Scientist: The target is acylphosphatase from Chlorobaculum tepidum: MTEKRVHIIVSGLVQGVGFRMFVLREASARSLSGWTRNLPDGTVEVEAQGDSGRVDELIRQIRIGPSRSSVTSIKVKEIEVDTSCREFRILT

The starting antibody Fv, numbered sequentially along each chain, is: VH: QVQLVQSGAEVKKPGASVKVSCKAFGYTFTDYYIHWVRQAPGQGLEWVGWIEIDYGIIKYAQKFQGRVTMTRDTSISTAYMELSRLRSDDTAVYYCARQLIYHSGFRIDVWGQGTMVTVSS VL: DIQMTQSPSSVSASVGDRVTIACRASQDIGNYFNWYQQRPGKAPQLLIYAADRLQSGVPSRFSGSGSGTDFTLTINSLQPEDFATYYCQQTESETVTFGGGTKLEIK

Modelled complex:
Amino acid sequence: MTEKRVHIIVSGLVQGVGFRMFVLREASARSLSGWTRNLPDGTVEVEAQGDSGRVDELIRQIRIGPSRSSVTSIKVKEIEVDTSCREFRILT
Amino acid sequence: QVQLVQSGAEVKKPGASVKVSCKAFGYTFTDYYIHWVRQAPGQGLEWVGWIEIDYGIIKYAQKFQGRVTMTRDTSISTAYMELSRLRSDDTAVYYCARQLIYHSGFRIDVWGQGTMVTVSS
Amino acid sequence: DIQMTQSPSSVSASVGDRVTIACRASQDIGNYFNWYQQRPGKAPQLLIYAADRLQSGVPSRFSGSGSGTDFTLTINSLQPEDFATYYCQQTESETVTFGGGTKLEIK
């Protein structure tokens, strides 16, 4: 019921390992909106919005990552909710 | 009031460098990207690059790779763009503009007033 | 890079007219798309973000529509201050591309 939006930076061996597709699947399964993309420094950036509990579940999955990844750190910040967001998308 | 204030007009000779500053007011500087966009006289908007302020992550347009450097000083809420080996077709108004990191749509919502850079022999 | 093709490059219209400006992306960008207005001698200003959301302070006579590859800006009942150049922009990629612009001139 209570919505929140988060900004996440994921560090480690997280690019070229299917991480963004993993995030897309986990977010979509929880009916979350937002996006994920690779950043030039080798990190993965995520914004996710929806039910607060489901956002927290997504964060737990991101800390694990797909089997080929190695997550060394994650930085999470709660940010302002955005009503224009309807789907979860991989950005380029 | 949220605003971006840029340094004054510059006149340069070919081969020189120019460094344009962009000082942010009225918001948390580290929560945003700063874009640099230029506009030659009578022409459209041309993206030069962006810098993500908190982490200092940069992306340059390929056309400028090797000639442009974007930096920031978070202690004075100021972003900088330096363009080297100037040529006459670098004559343009250079804008800085902020992009919301933390909102969907990646909207560039506030623009500086622009800095005219004239490159002439 | 994602190419943004604007049409027409210019349009002449009268106060009170309805004007439509188009922009096409070279690939599906969802609603990661913005419109900007630039009045002569001024910096660009955001009009519409996420394809169809009005930025704060923008008059309701402006509207945006479209998704995927084809986008439209509509100005209902054109006002004197609307004579400007309009730019589209994709926000789906980490590299930014603008359309070439559409100049709206008074007839």
């Amino acid at each position: 019921m209570t919505e929140k939006r988060v900004h996440i930076i994921v560090s480690g061996l997280v690019q070229g390992v299917g991480f963004r597709m993993f995030v897309l699947r986990e977010a979509s399964a929880r009916s979350l909106s937002g996006w994920t993309r690779n950043l030039p420094d080798g990190t993965v950036e995520v914004e996710a919005q929806g039910d607060s509990g489901r956002v927290d579940e997504l964060i737990r999955q991101i800390r694990i990552g797909p089997s080929r990844s190695s997550v060394t750190s994650i930085k999470v910040k709660e940010i302002e909710v955005d009503t224009s967001c309807r789907e979860f998308r991989i950005l380029t | 009031q949220v605003q971006l204030v840029q340094s004054g007009a510059e006149v340069k000779k070919p081969g020189a460098s120019v460094k344009v500053s962009c000082k942010a007011f009225g918001y948390t500087f580290t929560d945003y990207y700063i874009h640099w966009v230029r506009q030659a006289p009578g022409q459209g908007l041309e993206w030069v690059g962006w810098i993500e302020i908190d982490y200092g992550i940069i992306k340059y347009a390929q056309k400028f790779q090797g000639r442009v450097t974007m930096t920031r000083d978070t202690s004075i809420s100021t972003a900088y763009m330096e363009l080297s080996r100037l040529r006459s077709d670098d004559t343009a108004v250079y804008y800085c503009a902020r992009q919301l990191i933390y909102h969907s749509g990646f909207r560039i919502d506030v623009w500086g007033q622009g800095t005219m850079v004239t490159v002439s022999s | 890079d994602i190419q943004m093709t604007q049409s027409p490059s210019s349009v002449s219209a009268s106060v009170g007219d309805r004007v439509t400006i188009a922009c096409r992306a070279s690939q599906d960008i969802g609603n990661y798309f913005n419109w900007y207005q630039q009045r002569p001698g001024k910096a660009p200003q955001l009009l519409i973000y996420a394809a169809d959301r009005l930025q704060s302070g923008v008059p309701s006579r402006f509207s945006g529509s479209g998704s995927g590859t084809d986008f439209t800006l509509t100005i209902n009942s054109l006002q004197p201050e609307d004579f400007a150049t309009y730019y589209c922009q994709q926000t789906e990629s980490e590299t930014v591309t603008f359309g070439g612009g559409t100049k709206l001139e008074i007839k």

Colleague: All structures and binding effects here are computed rather than measured, and may be mistaken.

Scientist: VH Tyr102 rests against target His7 and Ile79, with a backbone hydrogen bond to Glu47, while VH His103 only grazes the target. Is VH Y102R/H103G predicted to bind worse than the starting design?

Colleague: No, better, so it becomes the incumbent. VH Arg102 keeps those contacts and approaches target Lys77. Nearby target acids may outweigh that like charge, but neither mutation is isolated.

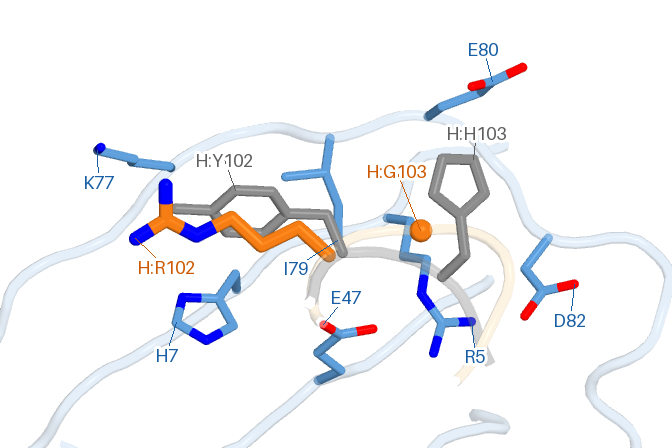
VH Y102R/H103G, old side chains gray and new orange, with target residues including His7, Glu47, Lys77 and Ile79 in blue. Dashes in these pictures mark polar contacts in a single prediction; the discussion ignores those that don't recur across predictions.

Scientist: VL Glu94 hydrogen-bonds to target Thr92, backbone to backbone. Does VL E94D enhance predicted binding?

Colleague: Yes, slightly, and it is kept. The shorter acid makes the same bond, so the contacts don't explain the gain.

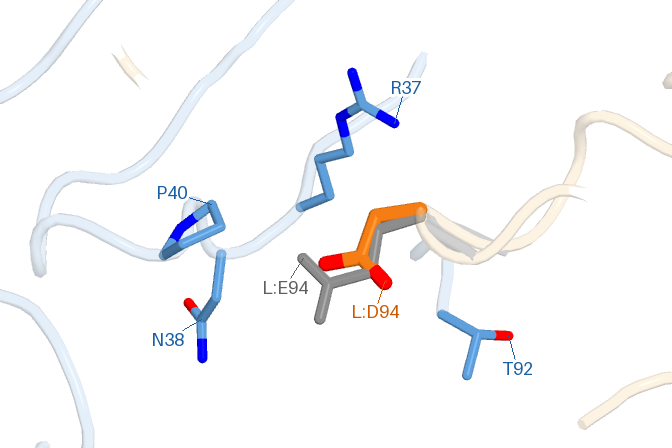
VL E94D near target Arg37, Pro40 and Thr92.

Scientist: VH Ile101 touches target His7, and VH Arg102 target Ile79. Which way does predicted binding move with VH I101N/R102L?

Colleague: Sharply downward, so the incumbent stays. No reliable binding arrangement emerges. Losing the hydrophobic side chain, the charge or both could be responsible.

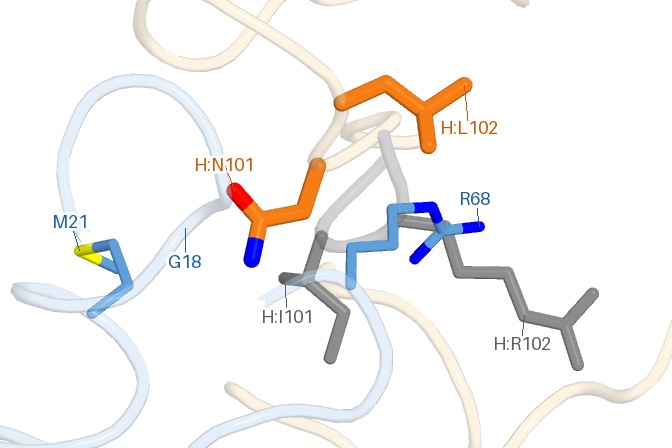
VH I101N/R102L, with the old binder overlaid on the new pose, near target Gly18, Met21 and Arg68.

Scientist: VH I101L with VL D94L replaces residues contacting target His7 and Thr92, respectively. Does that impair predicted binding?

Colleague: No, it improves it, and both carry forward. VH Leu101 just brushes target Glu80, while VL Leu94 lies against target Arg37. Leucine may suit that arginine's hydrocarbon stem, though either mutation could account for the gain.

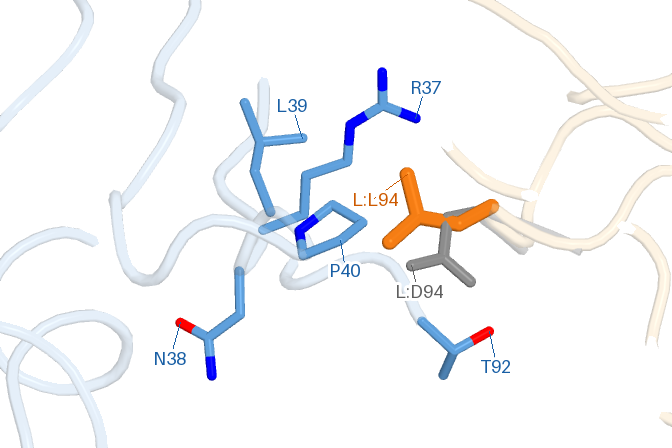
VL D94L near target Arg37, Pro40 and Thr92.

Scientist: VH Ile108 makes no lasting target contact. Is VH I108A expected to bind less or more avidly than the incumbent?

Colleague: About equally, so it isn't adopted. Alanine also stays clear of the target, and polar contacts gained elsewhere bring no evident benefit.

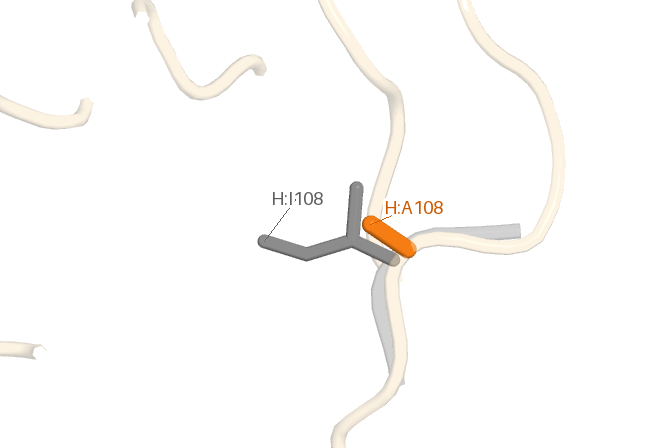
VH I108A, with no target residue close enough to draw.

Scientist: VH Arg102 now leans on target His7. How would you characterise the impact of VH R102Y on the bound state?

Colleague: It is predicted to be greatly destabilised, so arginine stays. The design finds no dependable pose, although the starting design accommodates tyrosine. The altered loop may need positive charge near the target's acidic residues.

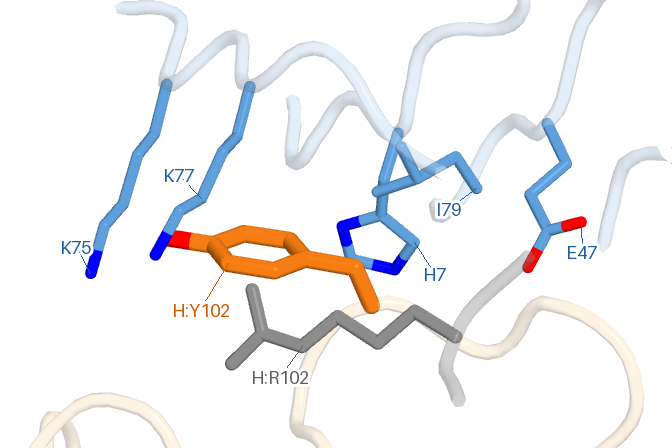
VH R102Y near target His7, Glu47, Lys77 and Ile79.

Scientist: Neither VH Glu52 nor VH Ile108 touches the target consistently. Is VH E52L/I108A worse at binding than the incumbent?

Colleague: No, it's predicted to be far better, and both are kept. VH Leu52 lightly touches target His7, Ile9 and Glu45. Since I108A alone changes little, E52L probably drives the gain, perhaps by removing an acid that repels target Glu45.

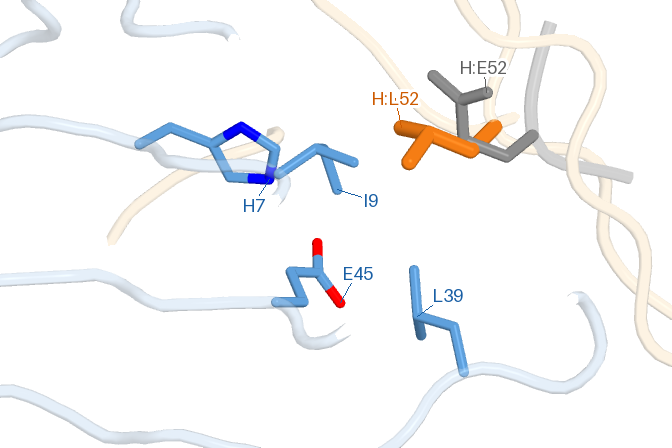
VH E52L near target His7, Ile9, Leu39 and Glu45.

Scientist: VH Leu100 and VL Thr91 also lack stable target contacts. Does VH L100P with VL T91S enhance binding?

Colleague: No, predicted binding is about the same, and the incumbent stands. Neither new residue engages the target, and contacts gained and lost elsewhere may cancel.

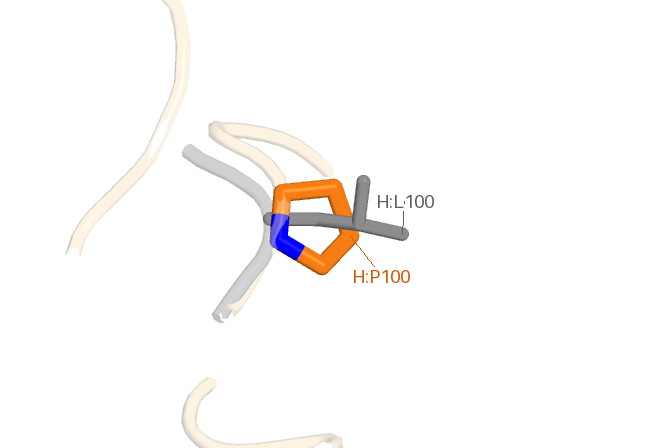
VH L100P, with no target residue within drawing range.

Scientist: VH Ile34 and Gly56 have no regular target partners. In which direction does VH I34M/G56D shift predicted binding?

Colleague: Slightly upward, and both carry forward. Neither replacement gains a partner, so the contacts leave this unexplained.

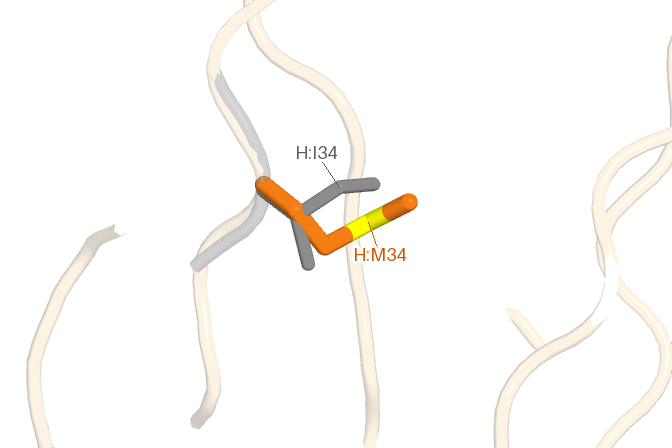
VH I34M, with no target residue near enough to show.

Scientist: The backbone of VH Gly103 hydrogen-bonds to target Glu47 and Asp82. Does VH G103M impair binding?

Colleague: Yes, predicted binding is impaired, so glycine stays. Methionine reaches target residues including Arg5, Ser33 and Gln49, but loses the Asp82 bond, and VH Arg102 approaches the target's positive Arg5. The added bulk probably displaces the loop.

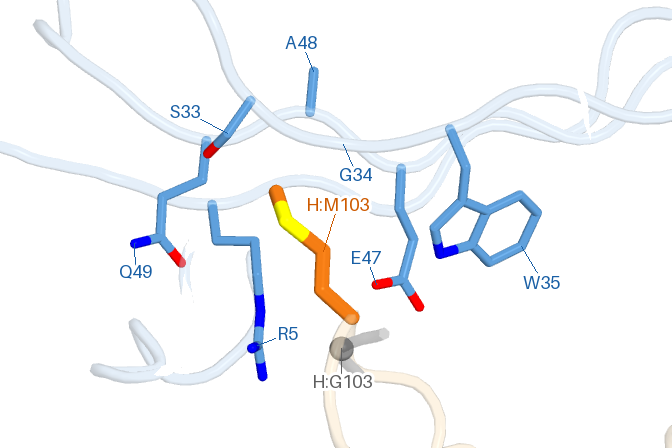
VH G103M near target Arg5, Ser33, Glu47 and Gln49.

Scientist: VH Phe106 nestles against target Trp35, Arg37 and Leu91, and VL Arg53 against target Ser84. Is VH F106W with VL R53N expected to bind less or more avidly?

Colleague: Slightly less, so both are dropped. Tryptophan keeps the same partners, but VL Asn53 loses contact and VL Tyr32 leaves target Trp35. Either the larger ring or the shorter VL side chain could explain it.

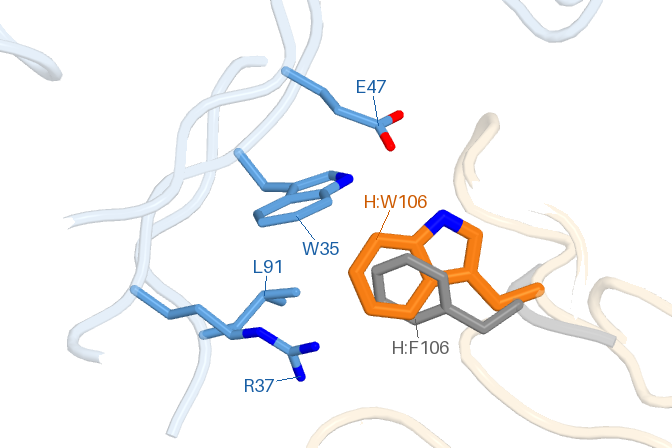
VH F106W near target Trp35, Arg37 and Leu91.

Scientist: VH D31E/F106R changes that same phenylalanine and an aspartate salt-bridged to target Lys77. What happens to the modelled bound state?

Colleague: It is destabilised, and the incumbent stays. VH Glu31 touches target Lys77 without the salt bridge, while VH Arg106 puts positive charge beside target Arg37. Both are plausible costs.

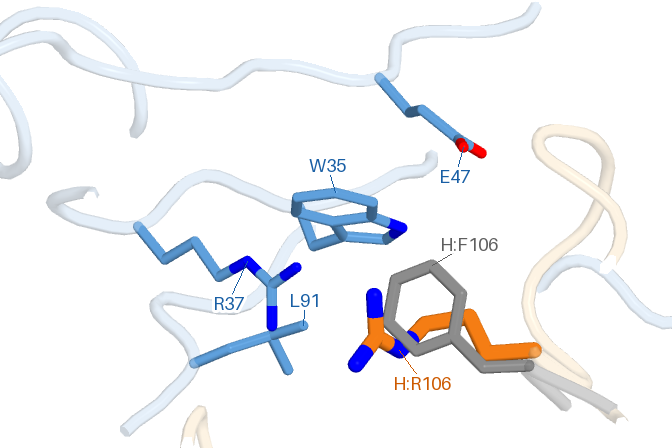
VH F106R near target Trp35, Arg37 and Leu91.

Scientist: VH Ile57 sits against target Leu39 and Asp41, and VL Arg53 against target Ser84. Is VH I57W with VL R53Q predicted to bind worse than the incumbent?

Colleague: Yes, far worse, and neither is kept. Those contacts persist, and VH Trp57 even reaches target Ile9 and hydrogen-bonds to Asp41. However, VH Thr30 and Asp54 let go of target Lys77. The bulky ring may shift its neighbours, though its effect isn't isolated.

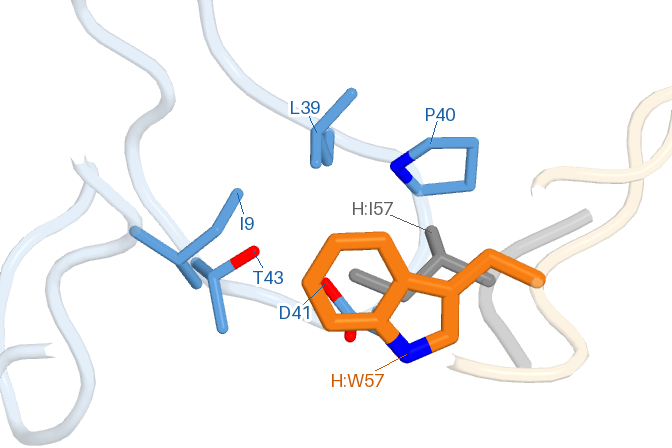
VH I57W near target Ile9, Leu39 and Asp41.

Scientist: VH Leu100 still has no persistent target contact. Does VH L100P alone enhance predicted binding?

Colleague: Yes, and it is adopted. Proline doesn't engage the target either, but may restrain the loop in a useful shape. Its earlier neutral showing could reflect the accompanying VL T91S or the different incumbent.

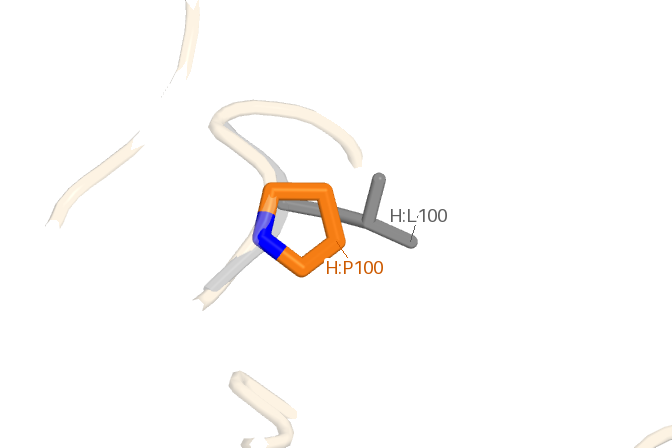
VH L100P, with no target residue close enough to appear.

Scientist: VH Tyr33 hydrogen-bonds to target Arg37 and Glu45, and VH Asp54 forms a salt bridge with target Lys77. Which way does VH Y33W/D54V move predicted binding?

Colleague: Steeply downward, so the incumbent holds. VH Trp33 touches target Arg37 without either hydrogen bond, and VH Val54 loses contact. VH Thr30 and Asp31 also release target Lys77. Packing apparently cannot replace this polar network, though each mutation's share is unknown.

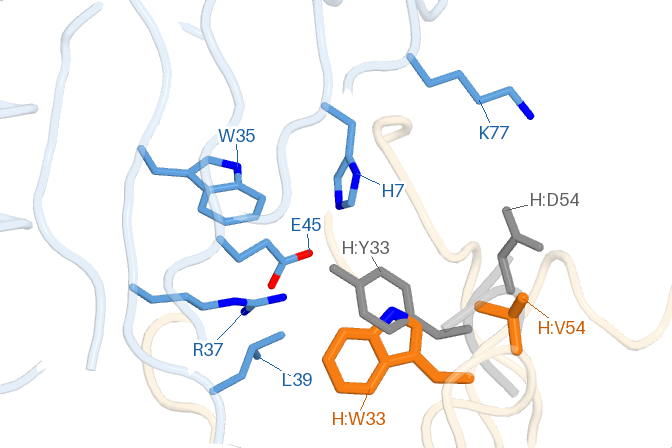
VH Y33W/D54V near target Arg37, Glu45 and Lys77.

Scientist: Which design comes out best?

Colleague: The one carrying VH I34M/E52L/G56D/L100P/I101L/Y102R/H103G/I108A and VL E94L, predicted to bind far better than the start: VH: QVQLVQSGAEVKKPGASVKVSCKAFGYTFTDYYMHWVRQAPGQGLEWVGWILIDYDIIKYAQKFQGRVTMTRDTSISTAYMELSRLRSDDTAVYYCARQPLRGSGFRADVWGQGTMVTVSS VL: DIQMTQSPSSVSASVGDRVTIACRASQDIGNYFNWYQQRPGKAPQLLIYAADRLQSGVPSRFSGSGSGTDFTLTINSLQPEDFATYYCQQTESLTVTFGGGTKLEIK

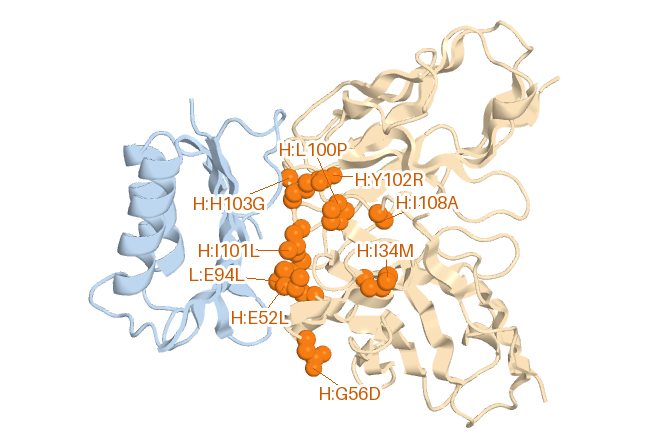
The whole final complex, target pale blue and binder pale orange, with side chains that differ from the start as orange spheres.

Scientist: What does this target want from a binder?

Colleague: The predictions favor hydrophobic packing framed by matched polar groups. VH Phe106 covers target Trp35, Arg37 and Leu91, VH Ile57 meets target Leu39, VH Leu101 target His7, and VL Leu94 target Arg37 and Pro40. For charge pairing, VH Asp31 and Asp54 hold target Lys77, VH Arg102 target Glu80, and VL Glu92 target Arg89. VH Tyr33 supplies hydrogen bonds to target Arg37 and Glu45.

They also favor leucine over glutamate at VH 52, and VH Pro100 and Gly103, probably for loop shape. They argue against tyrosine at VH 102 and bulk at VH 103. Less certainly, since these mutations come paired, they discourage tryptophan at VH 33 or 57, positive charge at VH 106, and disturbing the aspartates around target Lys77.